# A nanobody against a putative tail fiber assembly protein

A methionine, flexible and hydrophobic, sits on a helix of our target, a putative tail fiber assembly protein. Beside it lies a phenylalanine, with strands and loops completing the site. Our binder is a 115-residue nanobody. Every structure and binding outcome here is inferred by computation, not observed in an experiment.

Target sequence: MEIITAKNVIAYTNQPDALDMEVAFDHLPGQFVTFTARKDDSAEHGRELYVRAMFGEFGEIRTQAQPEYLPSEAEQQRKLDALQAEATLHIAPLQDAKELKLATPQELDKLEALQRYRIALMRLPQSEGWPSSVTWPEMPQ

Starting nanobody: EVQLVESGGGLVQAGESLRLSCAASGSSIADLLVGWYRQPPGKQREGVAAILLESITPYAESVKGRFAISKANAKNTVYLQMNSLRPEDTAVYYCKVPRGRVNYWGQGTQVTVSS

Predicted structure:
Amino acid sequence: MEIITAKNVIAYTNQPDALDMEVAFDHLPGQFVTFTARKDDSAEHGRELYVRAMFGEFGEIRTQAQPEYLPSEAEQQRKLDALQAEATLHIAPLQDAKELKLATPQELDKLEALQRYRIALMRLPQSEGWPSSVTWPEMPQ
Amino acid sequence: EVQLVESGGGLVQAGESLRLSCAASGSSIADLLVGWYRQPPGKQREGVAAILLESITPYAESVKGRFAISKANAKNTVYLQMNSLRPEDTAVYYCKVPRGRVNYWGQGTQVTVSS
Repeated sequence: MEIITAKNVIAYTNQPDALDMEVAFDHLPGQFVTFTARKDDSAEHGRELYVRAMFGEFGEIRTQAQPEYLPSEAEQQRKLDALQAEATLHIAPLQDAKELKLATPQELDKLEALQRYRIALMRLPQSEGWPSSVTWPEMPQ
Repeated sequence: EVQLVESGGGLVQAGESLRLSCAASGSSIADLLVGWYRQPPGKQREGVAAILLESITPYAESVKGRFAISKANAKNTVYLQMNSLRPEDTAVYYCKVPRGRVNYWGQGTQVTVSS
């Protein structure tokens, strides 16, 4: 396996011994694959890429801080679904008590708070911060 | 564009030290890769040392432990401290800054080490 070339080299300020890049290898003609080259890489081609990049063969090395973790839409949707399901479990017996005219005033207050909470959850996917910066409402006690 | 000017070369005896400077203008080099290269007489240009940020400083094996690269961002300048010089270190020394897809080179400074 031989290195043909590389491009788009990135260094992260919190990982000084690693460079991310896109590499073309001779066994994958016409393809660039993502690769992390390390100063003390276990693989010879990883150490080679690091040295060649640091001596400018692949052009400018962009530097940046590692991006903060941002949750995916799928992760946030799973959390939303779980919170809605939990709220629904708490609402169901309170709603039964209301329908049978057995609910206490305290139970009616809690029912309304939980219903407002579930509505707030339902609206989160339309909010400006969805999915990466969500302000989660607190479940009423 | 980046313009690079090397200085600090000269004639020295083996075992002595020199400090080379690569002064950059036209653009800040604080976040750019800067490398020192040398071309010995009759040979191809070879990498010597590089610096990215202030802390990522690889060296060629032939100079490890003897040469030190550093950067002064306030002066937009990269230095190469060359200690325990040997006659085989005789070369024209160049600095290079890759920016985008263009390599910017200085004019070079001659280092001659006599025995």

Numbering runs sequentially along each chain, not by an antibody scheme, and edits always belong to the binder.

In the starting model, the binder's Leu33 in CDR1 and Leu52, Ile56 and Pro58 in CDR2 gather around target Met54. Binder Ala50 rests against target Phe55, whose backbone takes a hydrogen bond from framework Tyr37. CDR3 meets the target loop carrying Gly59 and Glu60. This design is our first running best.

## CDR2 and CDR3 across the site

If you try Leu32→Ala/Leu52→Ala/Leu53→Arg/Arg99→Ile, what do you anticipate for binding?

Result: A large predicted decline. The three leucines originally cover target Glu60, Met54, Ile61, Thr13 and Thr63. Trimming two and replacing the third with a charged residue plausibly strips away packing, but the mutant has no reliable pose, and we cannot single out an edit.

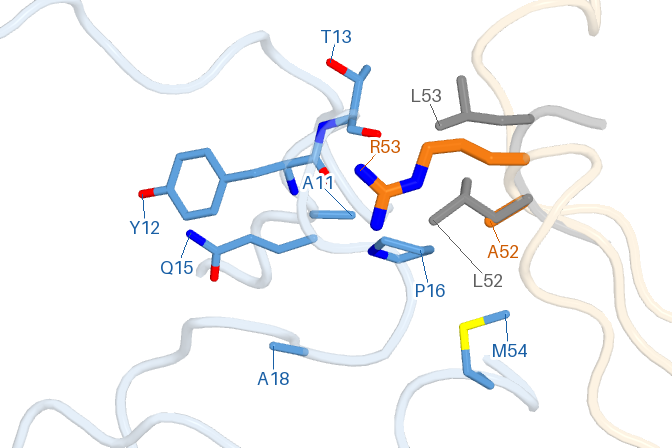
Leu52→Ala/Leu53→Arg is overlaid on the earlier pose near target Thr13, Pro16 and Met54, with old side chains gray, new ones orange and target residues blue. These views use one predicted model apiece and draw its polar contacts as dashes; the text counts only contacts that most of the models share.

Is Leu52→Val/Ile56→Phe/Arg99→Glu/Gly100→Ala deleterious to binding?

Result: Yes, severely so in the prediction. In the running best, binder Ile56 lies against target Pro16 and Met54, and the backbone of binder Gly100 hydrogen-bonds to target Glu60. A phenyl ring might crowd the first spot, while the new glutamate might repel Glu60. With the mutant's placement uncertain, both remain guesses.

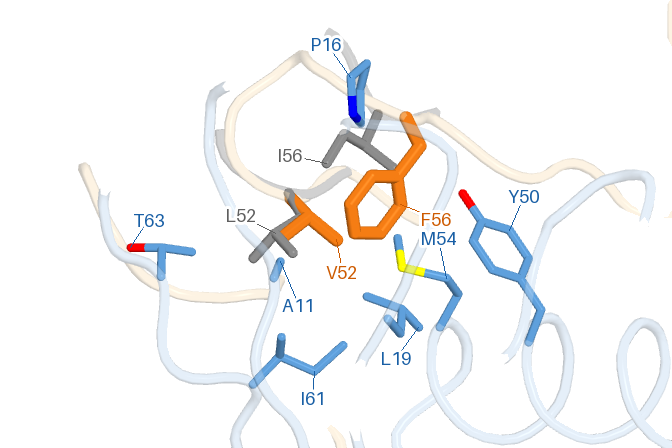
Ile56→Phe/Leu52→Val is laid onto the earlier pose among target Pro16, Tyr50, Met54 and Ile61.

Weaker or stronger: the binder with Leu53→His/Pro98→Leu?

Result: Predicted to be weaker. Binder Leu53 normally leans on target Thr13 and Thr63, and binder Pro98 on target Gly59. The more polar histidine may suit the threonines' methyl groups less well, though no dependable complex emerges to separate the two edits.

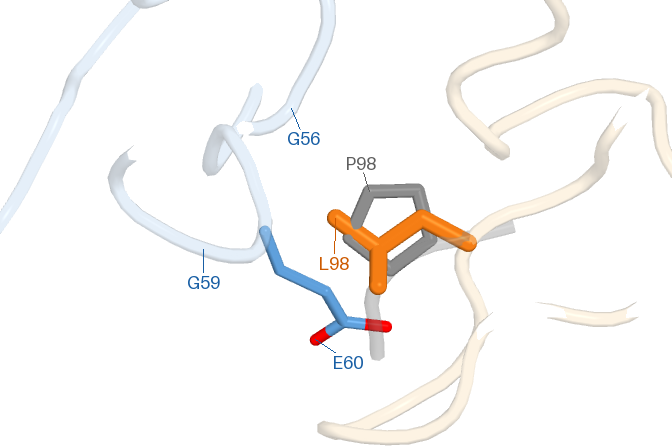
Pro98→Leu appears beside target Gly56, Gly59 and Glu60.

Would you expect Ala50→Arg/Leu53→Ile/Ile56→Leu/Tyr59→Met to loosen the binder's hold?

Result: Yes, the modelled hold loosens greatly. Binder Ala50 sits directly against target Phe55, which binder Tyr59 only brushes. A long, charged arginine seems a poor substitute for a methyl group there. Still, the mutant cannot be placed with confidence, and altered branching at binder positions 53 and 56 may also contribute.

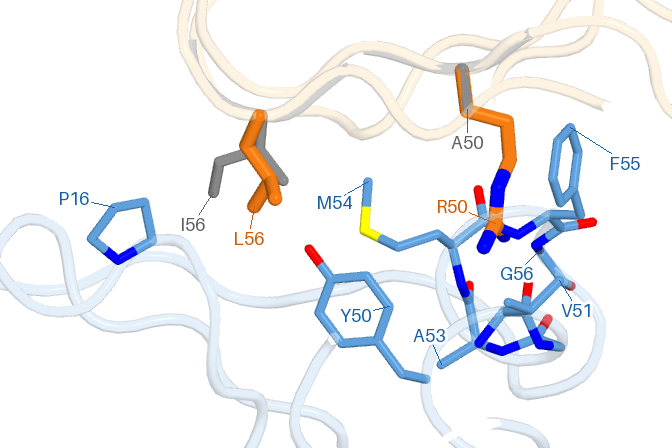
Ile56→Leu/Ala50→Arg is superimposed on the earlier pose near target Pro16, Tyr50, Met54 and Phe55.

What does Leu53→His/Gly100→Arg do to affinity?

Result: It sharply lowers predicted affinity, leaving no trustworthy pose. We have already seen this histidine in a milder decline, so suspicion falls on binder position 100. Glycine permits backbone angles that arginine disfavors, and those may help the loop approach target Glu60. The comparison is only suggestive, since neither edit stands alone.

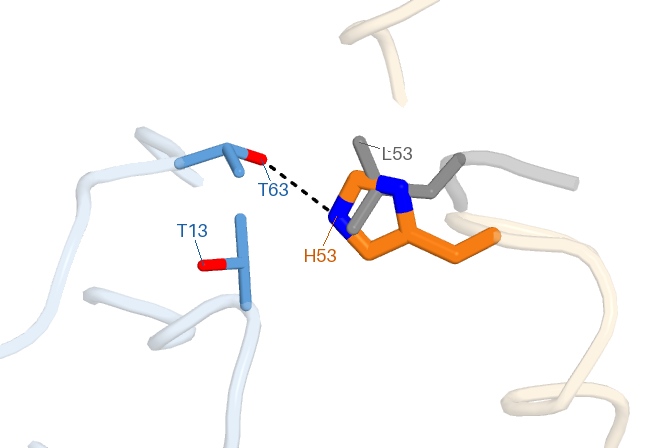
Leu53→His is shown with target Thr13 and Thr63.

## CDR1 and its neighboring loops

How do you evaluate the effect of Asp31→Glu/Pro98→Arg on affinity?

Result: Computed affinity decreases steeply. Binder Asp31 only grazes target Ile61 and Thr63, and glutamate keeps its charge. The more drastic edit puts arginine where the compact binder Pro98 meets target Gly59. That is the likelier cause, although we have no settled structure to confirm it.

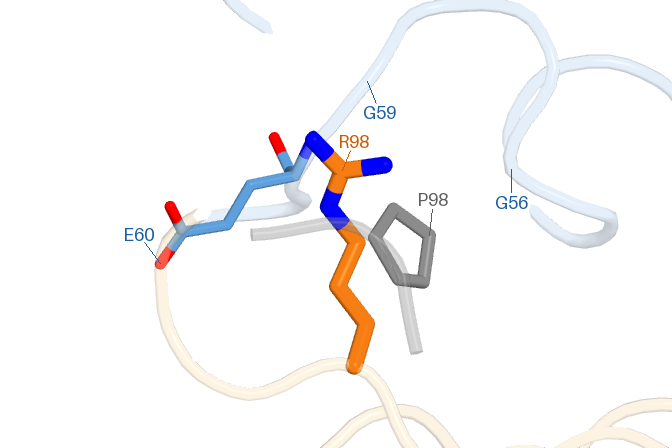
Pro98→Arg is drawn next to target Gly56, Gly59 and Glu60.

Suppose you try Leu33→Ala/Leu53→Asp/Ile56→Trp/Lys96→Thr: what happens to binding?

Result: A large predicted decline, with the pose unresolved. Binder Leu33 and Ile56 both contact target Met54 in the running best, while binder Lys96 skims target Phe55 and Gly56. Alanine may leave a gap beside the methionine as tryptophan overfills the space nearby. Aspartate also introduces charge at a packing position.

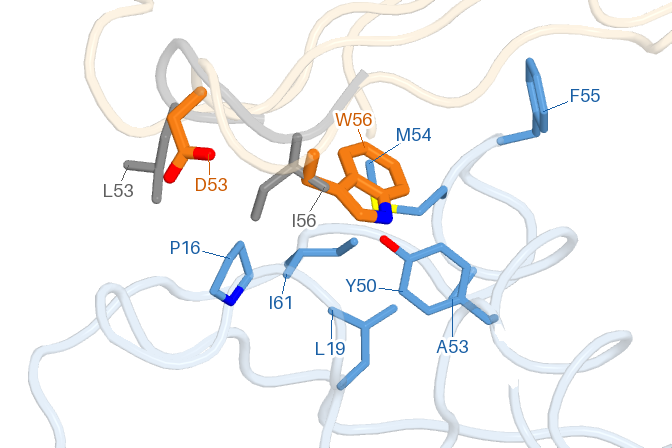
Ile56→Trp/Leu53→Asp is overlaid on the earlier pose near target Pro16, Leu19, Tyr50 and Met54.

Is Asp31→Ala deleterious to binding?

Result: No, it is predicted to be about neutral. Alanine makes the same glancing contact with target Ile61 and Thr63 as aspartate, suggesting that the carboxylate contributes little. The edit is not kept.

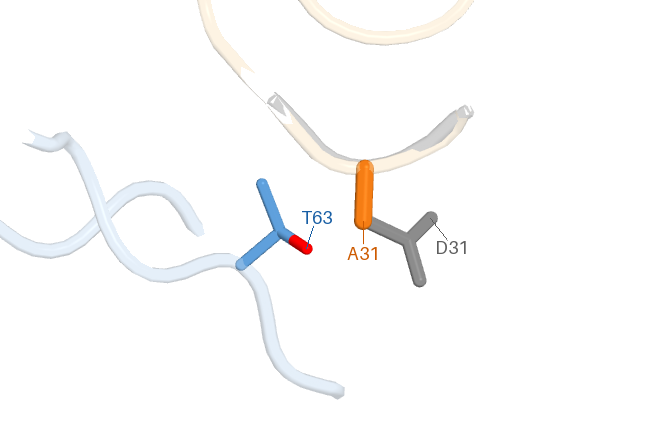
Asp31→Ala appears near target Thr63.

Is the binder weaker or stronger with Leu53→Gly/Arg99→Leu?

Result: Much weaker, by prediction. Glycine removes the side chain that covers target Thr13 and Thr63 and may make CDR2 floppier. The other edit removes a positive charge at the fringe of target Glu60. Without a credible pose, we cannot apportion the loss.

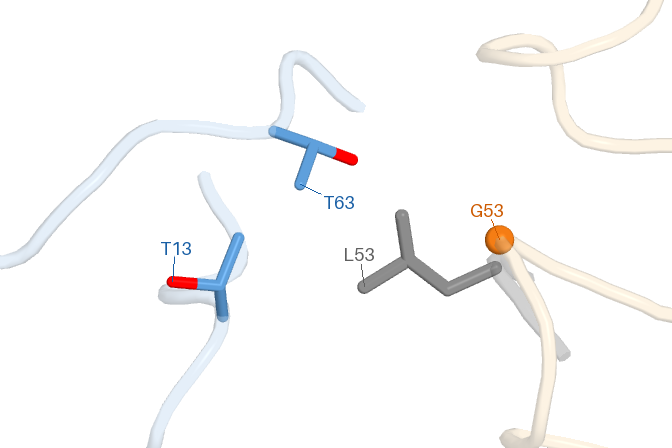
Leu53→Gly is shown beside target Thr13 and Thr63.

Would you expect Leu52→Ala/Pro98→Ile/Gly100→Asp/Val102→Arg to loosen the hold?

Result: Yes, the computed hold is far looser, and its geometry is uncertain. Alanine probably cannot fill the space binder Leu52 occupies among target Met54, Ile61 and Thr63. The new aspartate could also repel target Glu60. Binder Val102 has no lasting contact to lose.

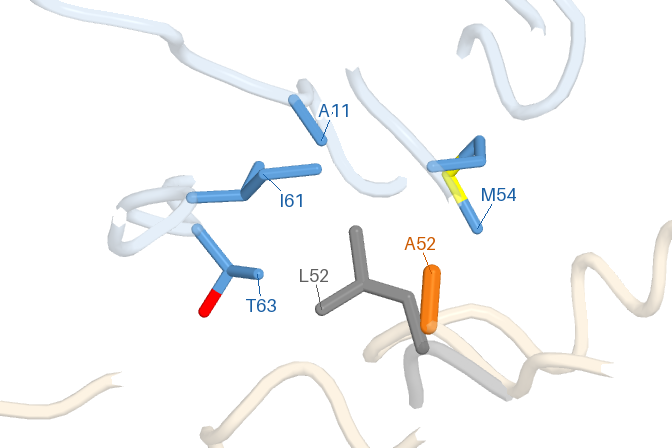
Leu52→Ala is laid onto the earlier pose amid target Ala11, Met54, Ile61 and Thr63.

What does Asp31→Met/Asn103→His do to affinity?

Result: Nothing meaningful; predicted affinity holds steady. Methionine, like aspartate, just brushes target Ile61 and Thr63. Histidine gains a faint touch on target Gly56 and Gly59, and binder Pro98 now meets target Glu60. These additions apparently matter little, and the starting design remains the running best.

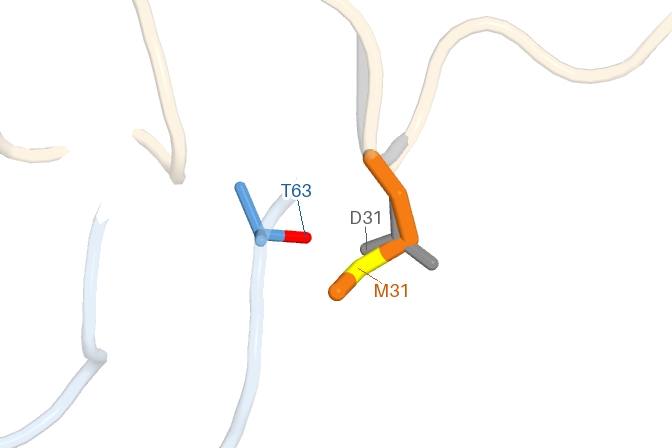
Asp31→Met is drawn with target Thr63.

## The helix and the surrounding rim

How do you evaluate the effect of Pro58→Ala on affinity?

Result: Predicted affinity increases, and this mutant becomes the running best. Alanine retains proline's contact with target Met54, but look at its neighbor. Binder Thr57 now hydrogen-bonds through its backbone to target Lys39 and Tyr50, and through its side chain to Lys39. Binder Leu32, meanwhile, loses its packing against target Glu60.

Proline's ring restricts both its own backbone and the preceding residue, so removing it plausibly lets the threonine settle against the target. Here a single edit earns the credit.

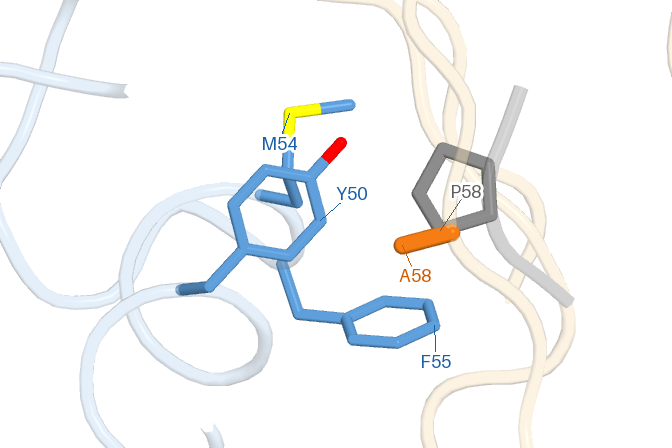
Pro58→Ala appears alongside target Tyr50, Met54 and Phe55.

If you now try Leu52→Arg/Ser55→Tyr/Ile56→Leu/Ala58→Ser, what do you anticipate?

Result: A decline in predicted binding. Arginine keeps contact with target Met54 and Ile61 and adds a hydrogen bond to the backbone of target Pro16. But binder residue 56 leaves Met54 for target Pro16 and Asp17, binder Leu53 loses target Thr13 and Thr63, and binder Thr57 loses its side-chain bond to target Lys39. The tyrosine and serine keep their predecessors' contacts. The new bond seems not to repay the disruption.

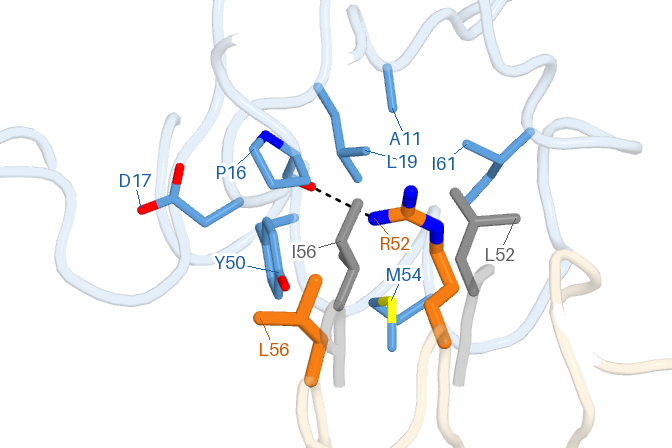
Leu52→Arg/Ile56→Leu is shown among target Pro16, Asp17, Met54 and Ile61.

Is Leu52→Gly/Leu53→Asn/Pro98→Ala/Arg99→Met deleterious to binding?

Result: Yes, strongly so in the prediction, with no convincing pose. In the running best, binder Pro98 and Arg99 only skim the target, whereas the two leucines cover target Met54, Ile61, Thr13 and Thr63. Losing that adjacent hydrophobic pair is the more plausible explanation.

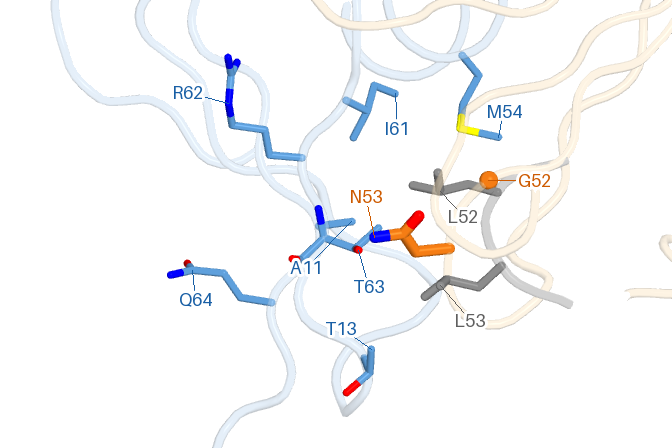
Leu52→Gly/Leu53→Asn is superimposed on the earlier pose near target Thr13, Met54, Ile61 and Thr63.

Weaker or stronger: the binder with Ser55→Asp?

Result: Neither, as modelled. Aspartate rests more fully against target Pro16 than serine does, but a carboxylate probably gains little from a nonpolar ring. The running best is unchanged.

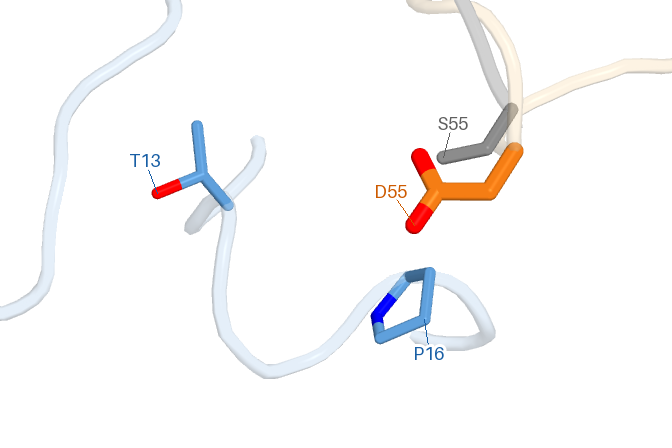
Ser55→Asp is drawn near target Thr13 and Pro16.

Would you expect Leu53→Tyr/Arg99→Asn to loosen the hold?

Result: No, the predicted hold is essentially unchanged. Tyrosine gives up target Thr13 but keeps target Thr63 and hydrogen-bonds to it, while asparagine bonds to the backbone of target Gly59. Binder Ala58 and Pro98 gain contact with target Tyr50 and Phe55, respectively. In exchange, binder Leu52 loses target Thr63 and binder Gly100 loses its bond to target Glu60. The gains and losses appear to cancel, and neither edit is kept.

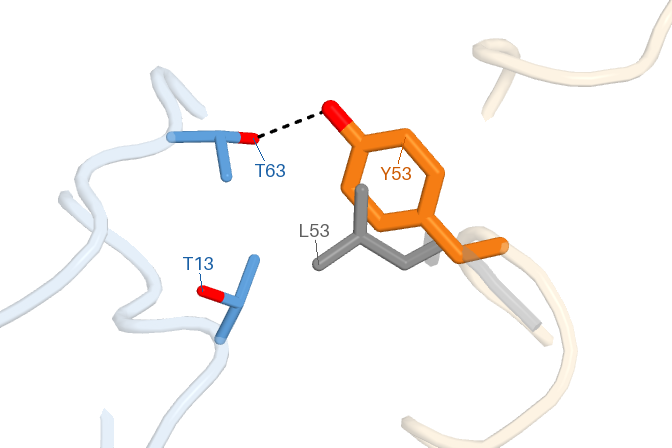
Leu53→Tyr appears beside target Thr13 and Thr63.

## The CDR2 turn and the target's proline loop

What does Glu54→Pro/Arg101→Asn do to affinity?

Result: It raises predicted affinity, and both edits join Pro58→Ala in the running best. Neither position steadily touches the target, before or after, so their own contacts explain nothing. However, binder Ser55 now nestles against target Pro16 and forms a backbone-to-backbone hydrogen bond with target Asp17. Proline may hold the turn in a suitable shape, though the asparagine could share the credit.

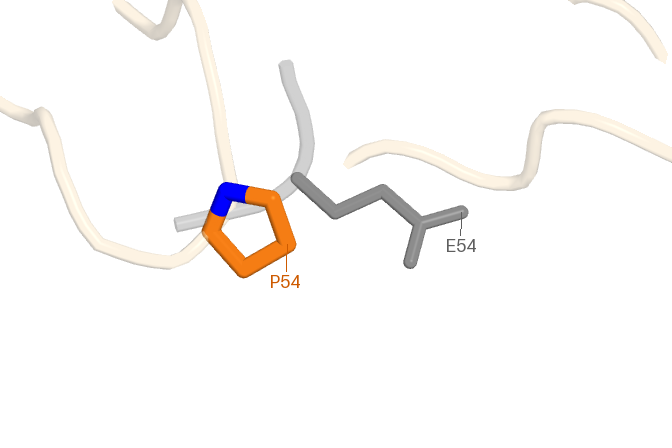
Glu54→Pro is shown with no target residue close enough to draw.

How do you evaluate the effect of Leu52→Val/Ser55→Asp/Pro98→Leu/Asn103→Asp on affinity?

Result: Computed affinity increases, and all four edits carry forward. Valine contacts target Met54 and Ile61, where the preceding model's leucine meets Ile61 and Thr63. Binder Leu98 extends proline's contact with target Gly59 to Glu60. Binder Asp55 preserves serine's interactions, and binder Asp103 has no steady partner. Elsewhere, binder Asp31, Leu53 and Ile56 gain packing against target Thr63, Ala11 and Pro16, respectively.

Notice that Leu52→Val and Pro98→Leu both appear in earlier losing mutants, and Ser55→Asp alone is neutral. An edit's value seems to depend on the residues around it.

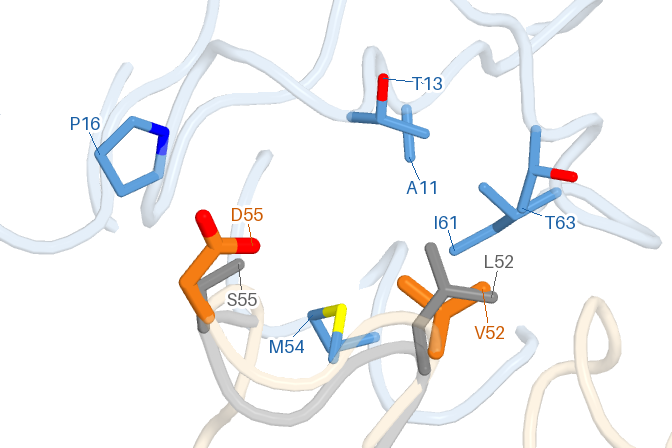
Leu52→Val/Ser55→Asp is drawn among target Pro16, Met54, Ile61 and Thr63.

## The whole interface

This last mutant is the overall best, with a confidently modelled interface and far better predicted binding than the start. It carries Leu52→Val/Glu54→Pro/Ser55→Asp/Pro58→Ala/Pro98→Leu/Arg101→Asn/Asn103→Asp.

Final nanobody: EVQLVESGGGLVQAGESLRLSCAASGSSIADLLVGWYRQPPGKQREGVAAIVLPDITAYAESVKGRFAISKANAKNTVYLQMNSLRPEDTAVYYCKVLRGNVDYWGQGTQVTVSS

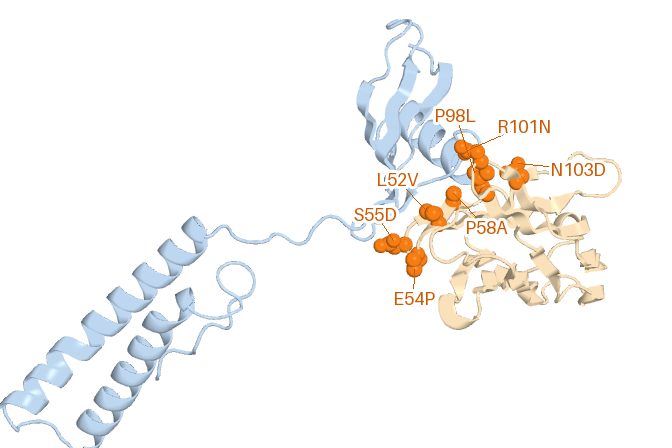
The final complex shows the target in pale blue and the binder in pale orange, with side chains that differ from the start as orange spheres.

So what does this target want? The predictions favor small and medium aliphatic side chains around target Met54, Phe55 and Ile61. The binder supplies Leu33, Ala50, valine or leucine at 52, Ile56 and Ala58, with Tyr37 bonding to the helix backbone. Binder position 53 suits leucine against the target's threonines, and tyrosine is tolerated in one pairing.

Around that core, they favor loops whose backbones can form hydrogen bonds: binder residue 55 to target Asp17, binder Thr57 to target Lys39 and Tyr50, and, in the final model, binder Gly100 and Asn101 to target Glu60. Binder Leu98 adds nonpolar contact along that last loop, while binder position 31 accepts varied chemistry.

The predictions argue against proline at binder position 58. More tentatively, because the edits come in groups, they disfavor alanine at 33, alanine or glycine at 52, glycine or charge at 53, arginine at 50, 52 or 98, and replacing Ile56 or Gly100.